User: How can a small helical protein grip a surface where long, charged side chains lie among greasy and aromatic ones? That is the problem at this site on a putative metal-dependent HD superfamily phosphohydrolase from Bacteroidota.

The target sequence is: MKKQKRITQRASRYVTRRLIRELPHNRIFHNIHHTLTVWRGTKMIGKAMGLSKEELEIVCLAAIFHDTGHIECYVGHEEVSVRIAREWLEKQGYPPAKIDRVSDCIRATSMPQDPRNKLEQVLCDADLLHLSFEAYPDYQEMLRREWQLEFGLKYTDEDWELTNNTFLADHKYFTDYARQELEPRKQQLKVD

The starting minibinder is: MNQDEWFEMRIDYLREKLGGRASDFLDEQESALRSAYLKLVNESDLSFSEVASAGDTLASVLKKIQDRLEEEYEEFIDVSQGLNNGDV

Folding the sequences together gives this model.
């Protein structure tokens, strides 16, 4: 008897294929590696937050799809990501009410973040997990270059550092887990 | 096609952009990139340390690749700086 893979595994294969074949080359930051990191961070934070298996599935599907809209556009990519996710999930026979929840989680990743519930908070924190990585400066250089390539934006090193420090000062993680476990790591990585 | 084959397509694209001059460099980066990628794809439950370690590796490798692309295409960097000279 043939065993069907979990929907999250099927989704990750589908999204990986789409991003590898169709993502613009100038997506230095918003690429498959970011998507995979956010997906695994979502699972980790969601488990720590006590999400049920159903809730984990919903928010992990949102994580997997959340940046797929970058295939078509930069600005407004969240709504394109929702459309891509809905189309694929409908073909899988995923329940419409759960598709709506996946869609809401994807929309919550739009900046500035304003998550309305626990699942959205989990994904929003995972989307900015890299603020707690030692490689945070490298991630920010990737984003700087992506903006230069996509929008022609040029920052001096000083202006870019100021922009990042302002963002870090204004940012706060939403989930209790992230505030307890990730926020201290983020503070340790701040430059004097 | 499995995820390893999709990953190979991304590496092939980078080889095309960097050309033969960067082949040894890209071979070194490919090994590290694949290891971090496969950990994220294949592991069921990862701790923060494991997710962060994979993320750190990916960021470092991708930055090295981007830096090398910019070195090979100095005209690209110069054109970008010229576009911001405030002509108007």
């Amino acid at each position: 008897m043939k065993k069907q893979k979990r929907i999250t595994q099927r989704a990750s294969r589908y999204v990986t294929r789409r991003l590898i074949r169709e993502l613009p080359h100038n997506r230095i930051f918003h690429n498959i590696h970011h998507t995979l990191t956010v997906w695994r961070g979502t699972k980790m934070i969601g488990k720590a937050m006590g999400l049920s298996k159903e809730e984990l599935e919903i928010v992990c599907l949102a994580a997997i799809f959340h940046d797929t809209g970058h295939i078509e556009c930069y600005v407004g990519h969240e709504e394109v990501s929702v459309r891509i996710a809905r189309e694929w999930l409908e073909k899988q026979g995923y329940p419409p009410a759960k598709i709506d929840r996946v869609s809401d989680c994807i929309r919550a990743t739009s900046m500035p973040q304003d998550p309305r519930n626990k699942l959205e908070q989990v994904l929003c924190d995972a989307d900015l997990l890299h603020l707690s990585f030692e490689a945070y400066p490298d991630y920010q250089e990737m984003l700087r270059r992506e903006w230069q390539l996509e929008f022609g934006l040029k920052y001096t090193d000083e202006d870019w550092e100021l922009t990042n420090n302002t963002f870090l000062a204004d940012h706060k993680y939403f989930t209790d887990y992230a505030r307890q476990e990730l926020e201290p790591r983020k503070q340790q990585l701040k430059v004097d | 096609m499995n995820q390893d084959e999709w990953f190979e397509m991304r590496i092939d694209y980078l080889r095309e952009k960097l050309g033969g001059r960067a082949s040894d460099f890209l071979d070194e980066q490919e090994s590290a990139l694949r290891s971090a990628y496969l950990k994220l794809v294949n592991e069921s439950d990862l701790s923060f340390s494991e997710v962060a370690s994979a993320g750190d590796t990916l960021a470092s490798v991708l930055k090295k690749i981007q830096d090398r692309l910019e070195e090979e295409y100095e005209e690209f960097i110069d054109v970008s700086q010229g576009l911001n000279n405030g002509d108007v």

Model: It has to cover the nonpolar patches while finding partners for any polar groups it takes away from water. No binder here has been made or assayed, so all structures and binding effects are predictions.

User: Should E43D be avoided?

Model: Yes, predicted binding drops sharply. The binder's E43, in the loop between helices 2 and 3, hydrogen-bonds through its backbone to target R40. Aspartate keeps the charge on a shorter side chain, but the mutant has no reliable modelled pose, so the cause is unclear.

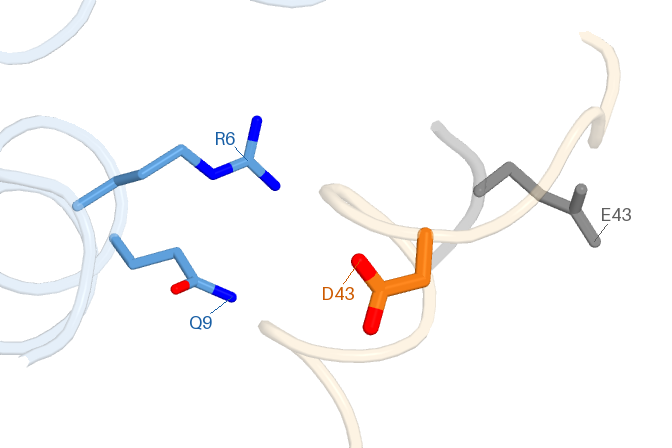
Close-up of E43D with target R6 and Q9; in the close-ups, old side chains are gray, new ones orange and target residues blue. Dashes in these pictures mark polar contacts in a single prediction; the discussion ignores those that don't recur across predictions.

User: Is Y13S+V51I+Q66F neutral as far as binding goes?

Model: No, it is predicted to be very detrimental. In the starting binder, Y13 on helix 1 rests against and hydrogen-bonds to target H25. On helix 3, V51 skims target T37, R40, G41, L129 and F133, and Q66 meets target I28. The mutant cannot be placed with confidence, and no single change can be blamed.

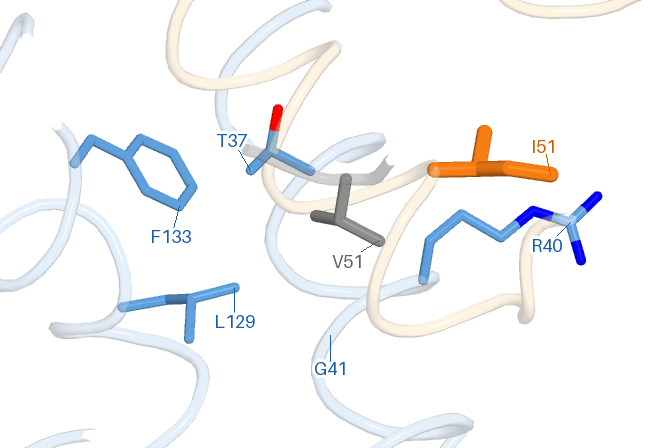
V51I laid onto the earlier pose, with target T37, R40, G41, L129 and F133.

User: Will F48M let the binder engage the target more strongly?

Model: No, much less strongly, by prediction. The binder's F48, early in helix 3, nestles among target M44, L129, S132, F133, L182 and R185. With methionine, no dependable pose emerges. This largely hydrophobic pocket probably suits a rigid ring better than a flexible chain.

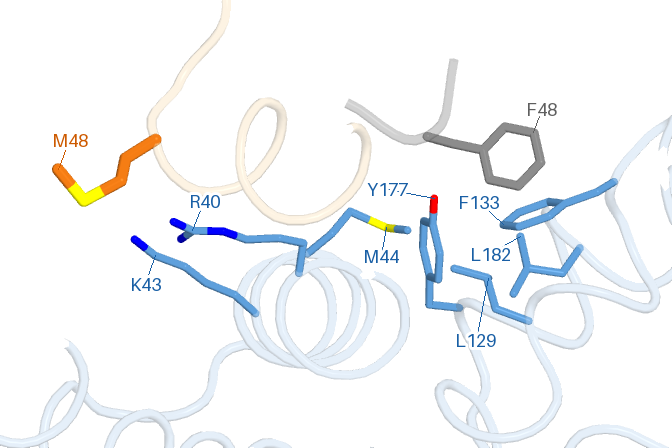
F48M laid onto the earlier pose, with target residues including M44, L129, F133 and L182.

User: Will the target be bound less tightly after R10Q+F48Y+D56N?

Model: No, the prediction is tighter binding, and this mutant becomes the running best. The binder's Y48 keeps the ring's packing and adds hydrogen bonds to target S132, including its backbone. Binder N56 retains aspartate's hydrogen bond to the backbone of target A135 and also reaches that of E134, plausibly because an amide can donate as well as accept. Binder position 10 shifts from grazing target I20 to grazing H33, and binder S44 loses a backbone bond to target K43. The new polar contacts may explain the gain, but no change is isolated.

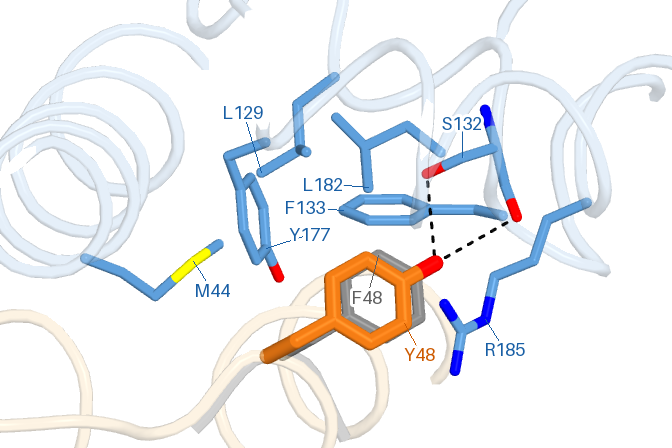
F48Y with target residues including M44, L129, S132, F133 and R185.

User: How does M1F+E70D compare with the running best?

Model: It is predicted to outperform it, so both changes carry forward. The binder's first residue trades light contact with target R17 and I20 for light contact with R13. On helix 3, binder D70 keeps glutamate's salt bridge to target R145 and also packs against it. The shorter acid may hold that arginine more snugly, though either change could be responsible.

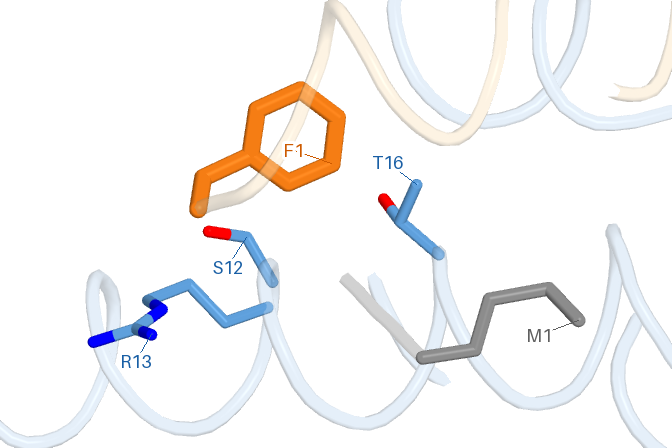
M1F with target S12, R13 and T16, the earlier binder laid onto the new pose.

User: How would you describe the impact of V51T on binding?

Model: Positive, according to the prediction, making this the running best. In the binder, V51 leans on target R40, whereas T51 only brushes target G41, M44, L129 and F133. Binder Y37 also gains contact with target H33. Threonine is about valine's size but more polar, which may suit the pocket's edge, although the contacts do not clearly explain the gain.

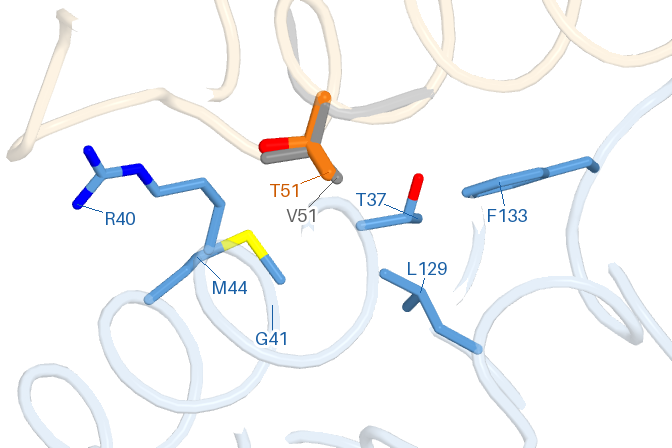
V51T with target T37, R40, G41, M44, L129 and F133.

User: Should Q3R+Y48F be avoided?

Model: Yes, modelled binding falls steeply. Without its hydroxyl, binder residue 48 loses the hydrogen bonds to target S132, and contact with L129 goes too. Binder Q3 lightly touches target S12, R13 and T16, while R3 finds no lasting partner. The binder's Q10 also loses a hydrogen bond it has by now formed with target H33. The hydroxyl probably matters, but adding positive charge near target arginines could also hurt.

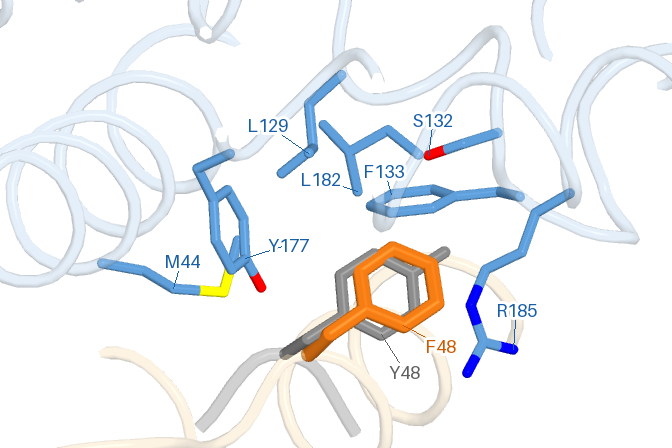
Y48F with target residues including M44, L129, S132, F133 and R185.

User: On the current running best, is E43D neutral?

Model: No, it is predicted to be detrimental, though less severely than before. Binder residue 43 gives up its backbone hydrogen bond and hardly reaches target R40. Despite new packing near the binder's N-terminus, its W6, Q10 and L40 lose contacts with target R17, H33 and T37, respectively. Aspartate may favor a different loop shape, which would fit both results.

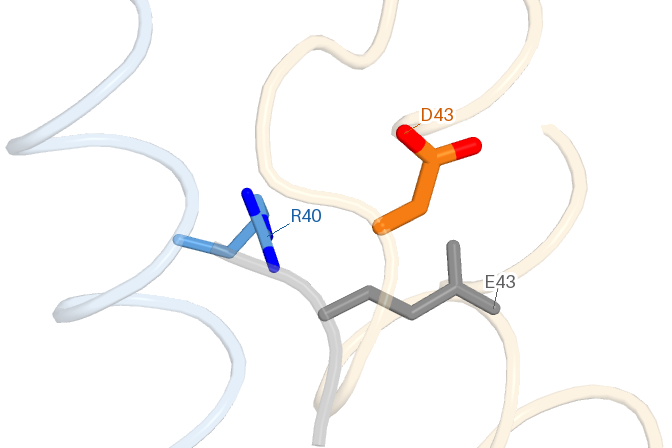
E43D with target R40.

User: Will V41I+D70E give stronger engagement?

Model: No, it is expected to be far weaker. Binder I41, on helix 2, still touches target L36 and bonds through its backbone to R40, and binder E70 keeps the packing and salt bridge with target R145. Elsewhere, binder L40 leaves target T37, and binder N56 loses its bond to target E134. Both changes add a carbon and might nudge the helices, but the contacts hardly account for so large a drop.

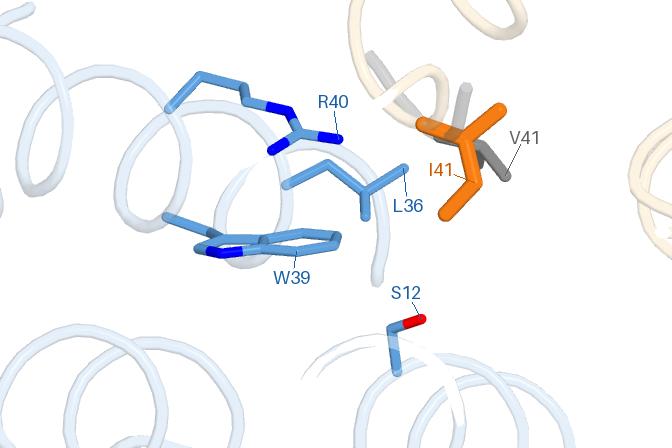
V41I with target S12, L36, W39 and R40.

User: Will the target be held less tightly after Q3E+M9E+S60T?

Model: No, about equally tightly in the prediction, and the running best stays. On the binder's helix 1, position 9 exchanges packing on target I20 for a salt bridge with R17, and position 3 loses its faint contacts. On helix 3, T60 hydrogen-bonds to target D138, which serine only grazes. Exposed polar pairs compete with water, so they may merely offset the lost packing.

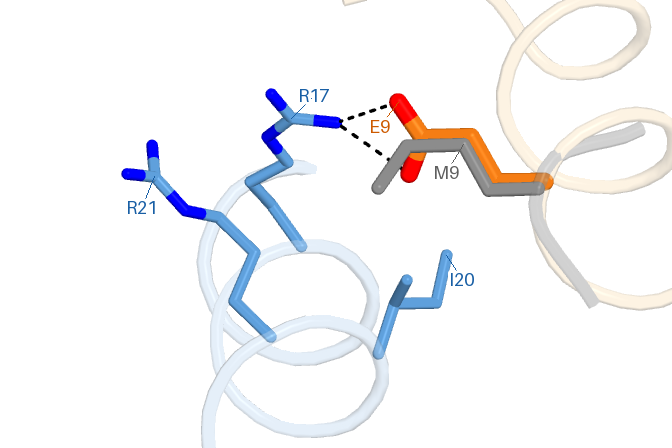
M9E with target R17, I20 and R21.

User: Evaluate G55I+D70Y against the running best.

Model: It is predicted to underperform badly. Binder G55, on helix 3, lies close enough for a backbone hydrogen bond to target Y139. Isoleucine replaces that bond with packing on target T37, F133 and Y139. Binder Y70 lies against target R145 and L149 and hydrogen-bonds to Q148, but cannot form a salt bridge. The pose shifts, letting binder D67 pair with target R145 while bringing binder K63 near that same positive charge. The added bulk may pry the surfaces out of register.

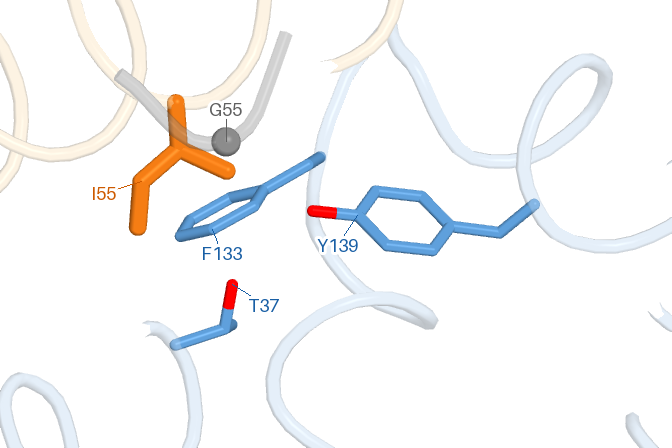
G55I with target T37, F133 and Y139.

User: What impact does Y37R+L40Y+D45Y have?

Model: A strongly negative one, by prediction. On the binder's helix 2, Y37 covers target H33 and L36, whereas arginine scarcely reaches H33. Binder Y40 keeps leucine's packing but swaps a backbone bond to target R40 for a hydrogen bond to T37. In the loop, replacing binder D45 removes salt bridges to target K43 and K47. The binder settles differently, and new hydrogen bonds to target R40 apparently do not repay the lost packing and charge pairing.

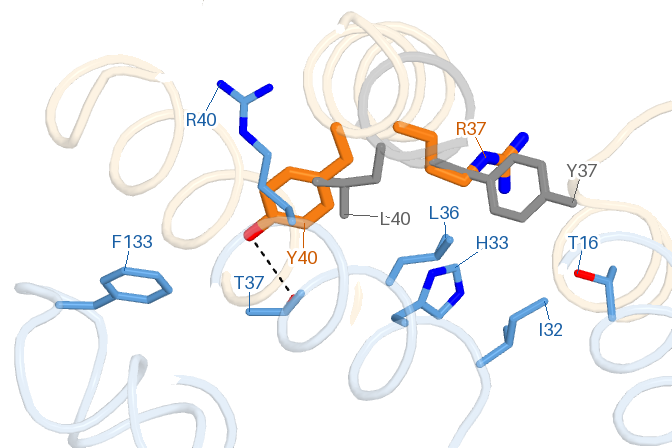
L40Y and Y37R with target residues including H33, L36, T37 and R40.

User: Should F1M be avoided?

Model: Yes, computed binding drops. Binder M1 gains a backbone hydrogen bond to target R13, which phenylalanine only brushes, but binder W6 and D70 lose packing on target R17 and R145, respectively. This suggests that F1 contributes to the earlier gain from M1F+E70D, though its own slight contact does not show how.

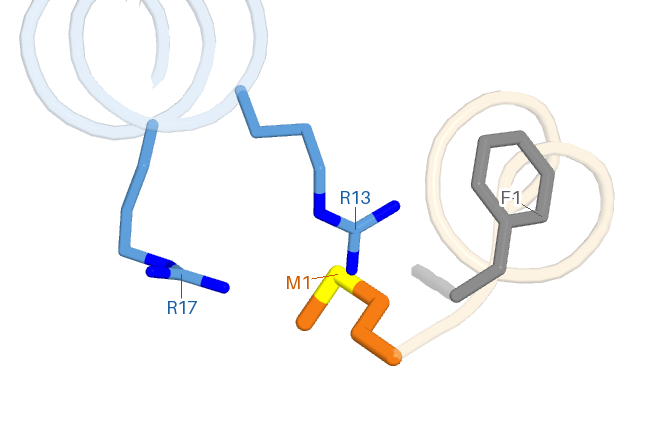
F1M with target R13 and R17.

User: Is A59S+D70S a neutral pair?

Model: No, the predicted harm is large. The binder's A59 sits against target Y139, and its D70 pairs with target R145. The mutant yields no trustworthy pose. Serine would put a hydroxyl in a snug nonpolar contact at 59 and remove the charge at 70, and either could matter.

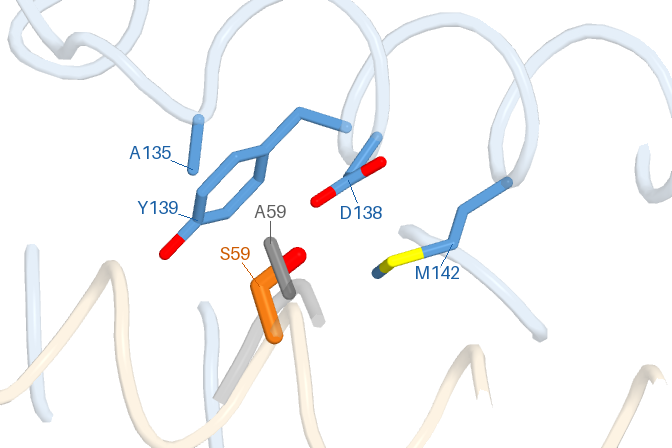
A59S with target A135, D138, Y139 and M142.

User: Will S44D+Y48S make the binder engage more strongly?

Model: No, far less strongly in the model. In the running best, the loop's S44 touches and backbone-bonds to target K43, while Y48 fills the pocket around target F133. Neither replacement keeps a stable contact, and the pose moves. Emptying the pocket is a likely cause, consistent with F48M, though the loop change may add to it.

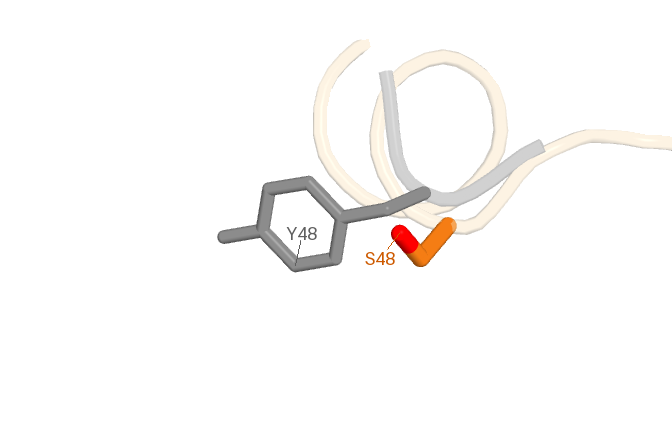
Y48S, with the earlier binder laid onto the new pose.

User: Will the target be bound less tightly after Y13H?

Model: Yes, less tightly, the prediction says. Binder Y13 rests on target H25, while histidine contacts target I20 instead. Binder N56 and K63 also lose contacts with target E134 and E141, respectively. The smaller ring may be unable to reach H25 while helix 3 stays seated.

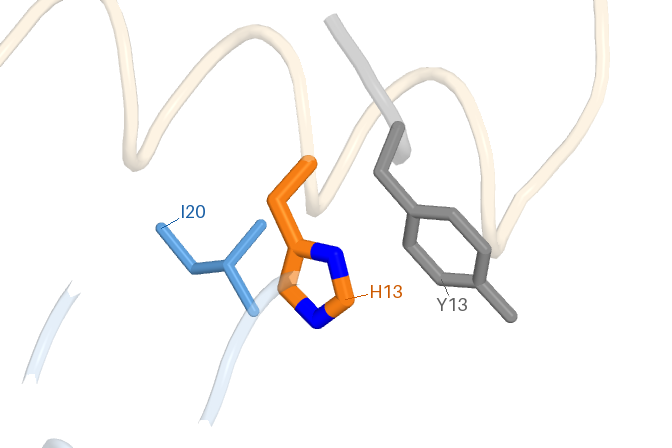
Y13H with target I20, the earlier binder laid onto the new pose.

User: How does W6T+N56I measure up to the running best?

Model: It is predicted to fall far short. Binder W6, on helix 1, spreads across target R13, T16, R17 and I20, while threonine reaches only T16. Binder I56 still touches target A135, but its side chain cannot hydrogen-bond to the backbone there or at E134. The pose shifts, and binder F1 picks up target S12 and L36. Either the lost ring or the lost amide could drive the decline.

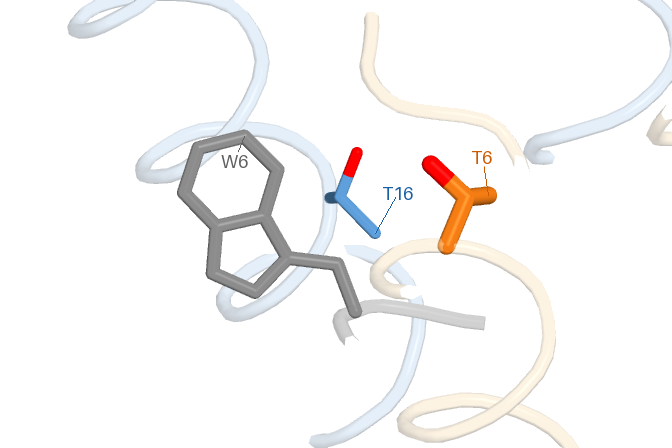
W6T with target T16, the earlier binder laid onto the new pose.

User: Which design is best overall, and what does this target want?

Model: The best carries M1F+R10Q+F48Y+V51T+D56N+E70D. It is predicted to bind far better than the start, with a confidently modelled interface.

Its sequence is: FNQDEWFEMQIDYLREKLGGRASDFLDEQESALRSAYLKLVNESDLSYSETASAGNTLASVLKKIQDRLDEEYEEFIDVSQGLNNGDV

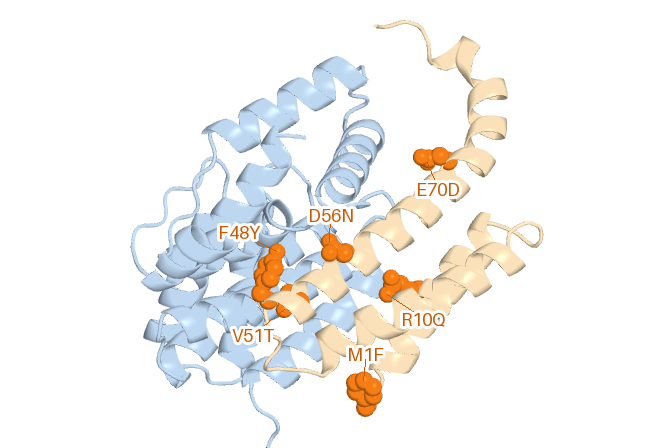
The final complex, with the target pale blue, the binder pale orange and side chains that differ from the start as orange spheres.

The predictions favor an aromatic ring at binder position 48, preferably tyrosine, to fill the pocket and hydrogen-bond to target S132. Along the same helix they favor small, polar T51, compact G55 and A59 against target Y139, an amide at 56 for the target backbone at E134 and A135, and a short acid at 70 for target R145.

On helix 1 and just before it, they favor aromatic F1, W6 and Y13, with Q10 facing target H33. Binder Y37, L40 and V41 cover target L36, while the loop keeps E43 beside target R40 and D45 paired with target K43 and K47.

The clearest things to avoid, each predicted to weaken binding alone, are methionine at binder position 1 or 48, histidine at 13 and aspartate at 43. Bulk at 55, loss of the acids at 45 and 70, and the remaining preferences rest on combined changes, so they are less certain.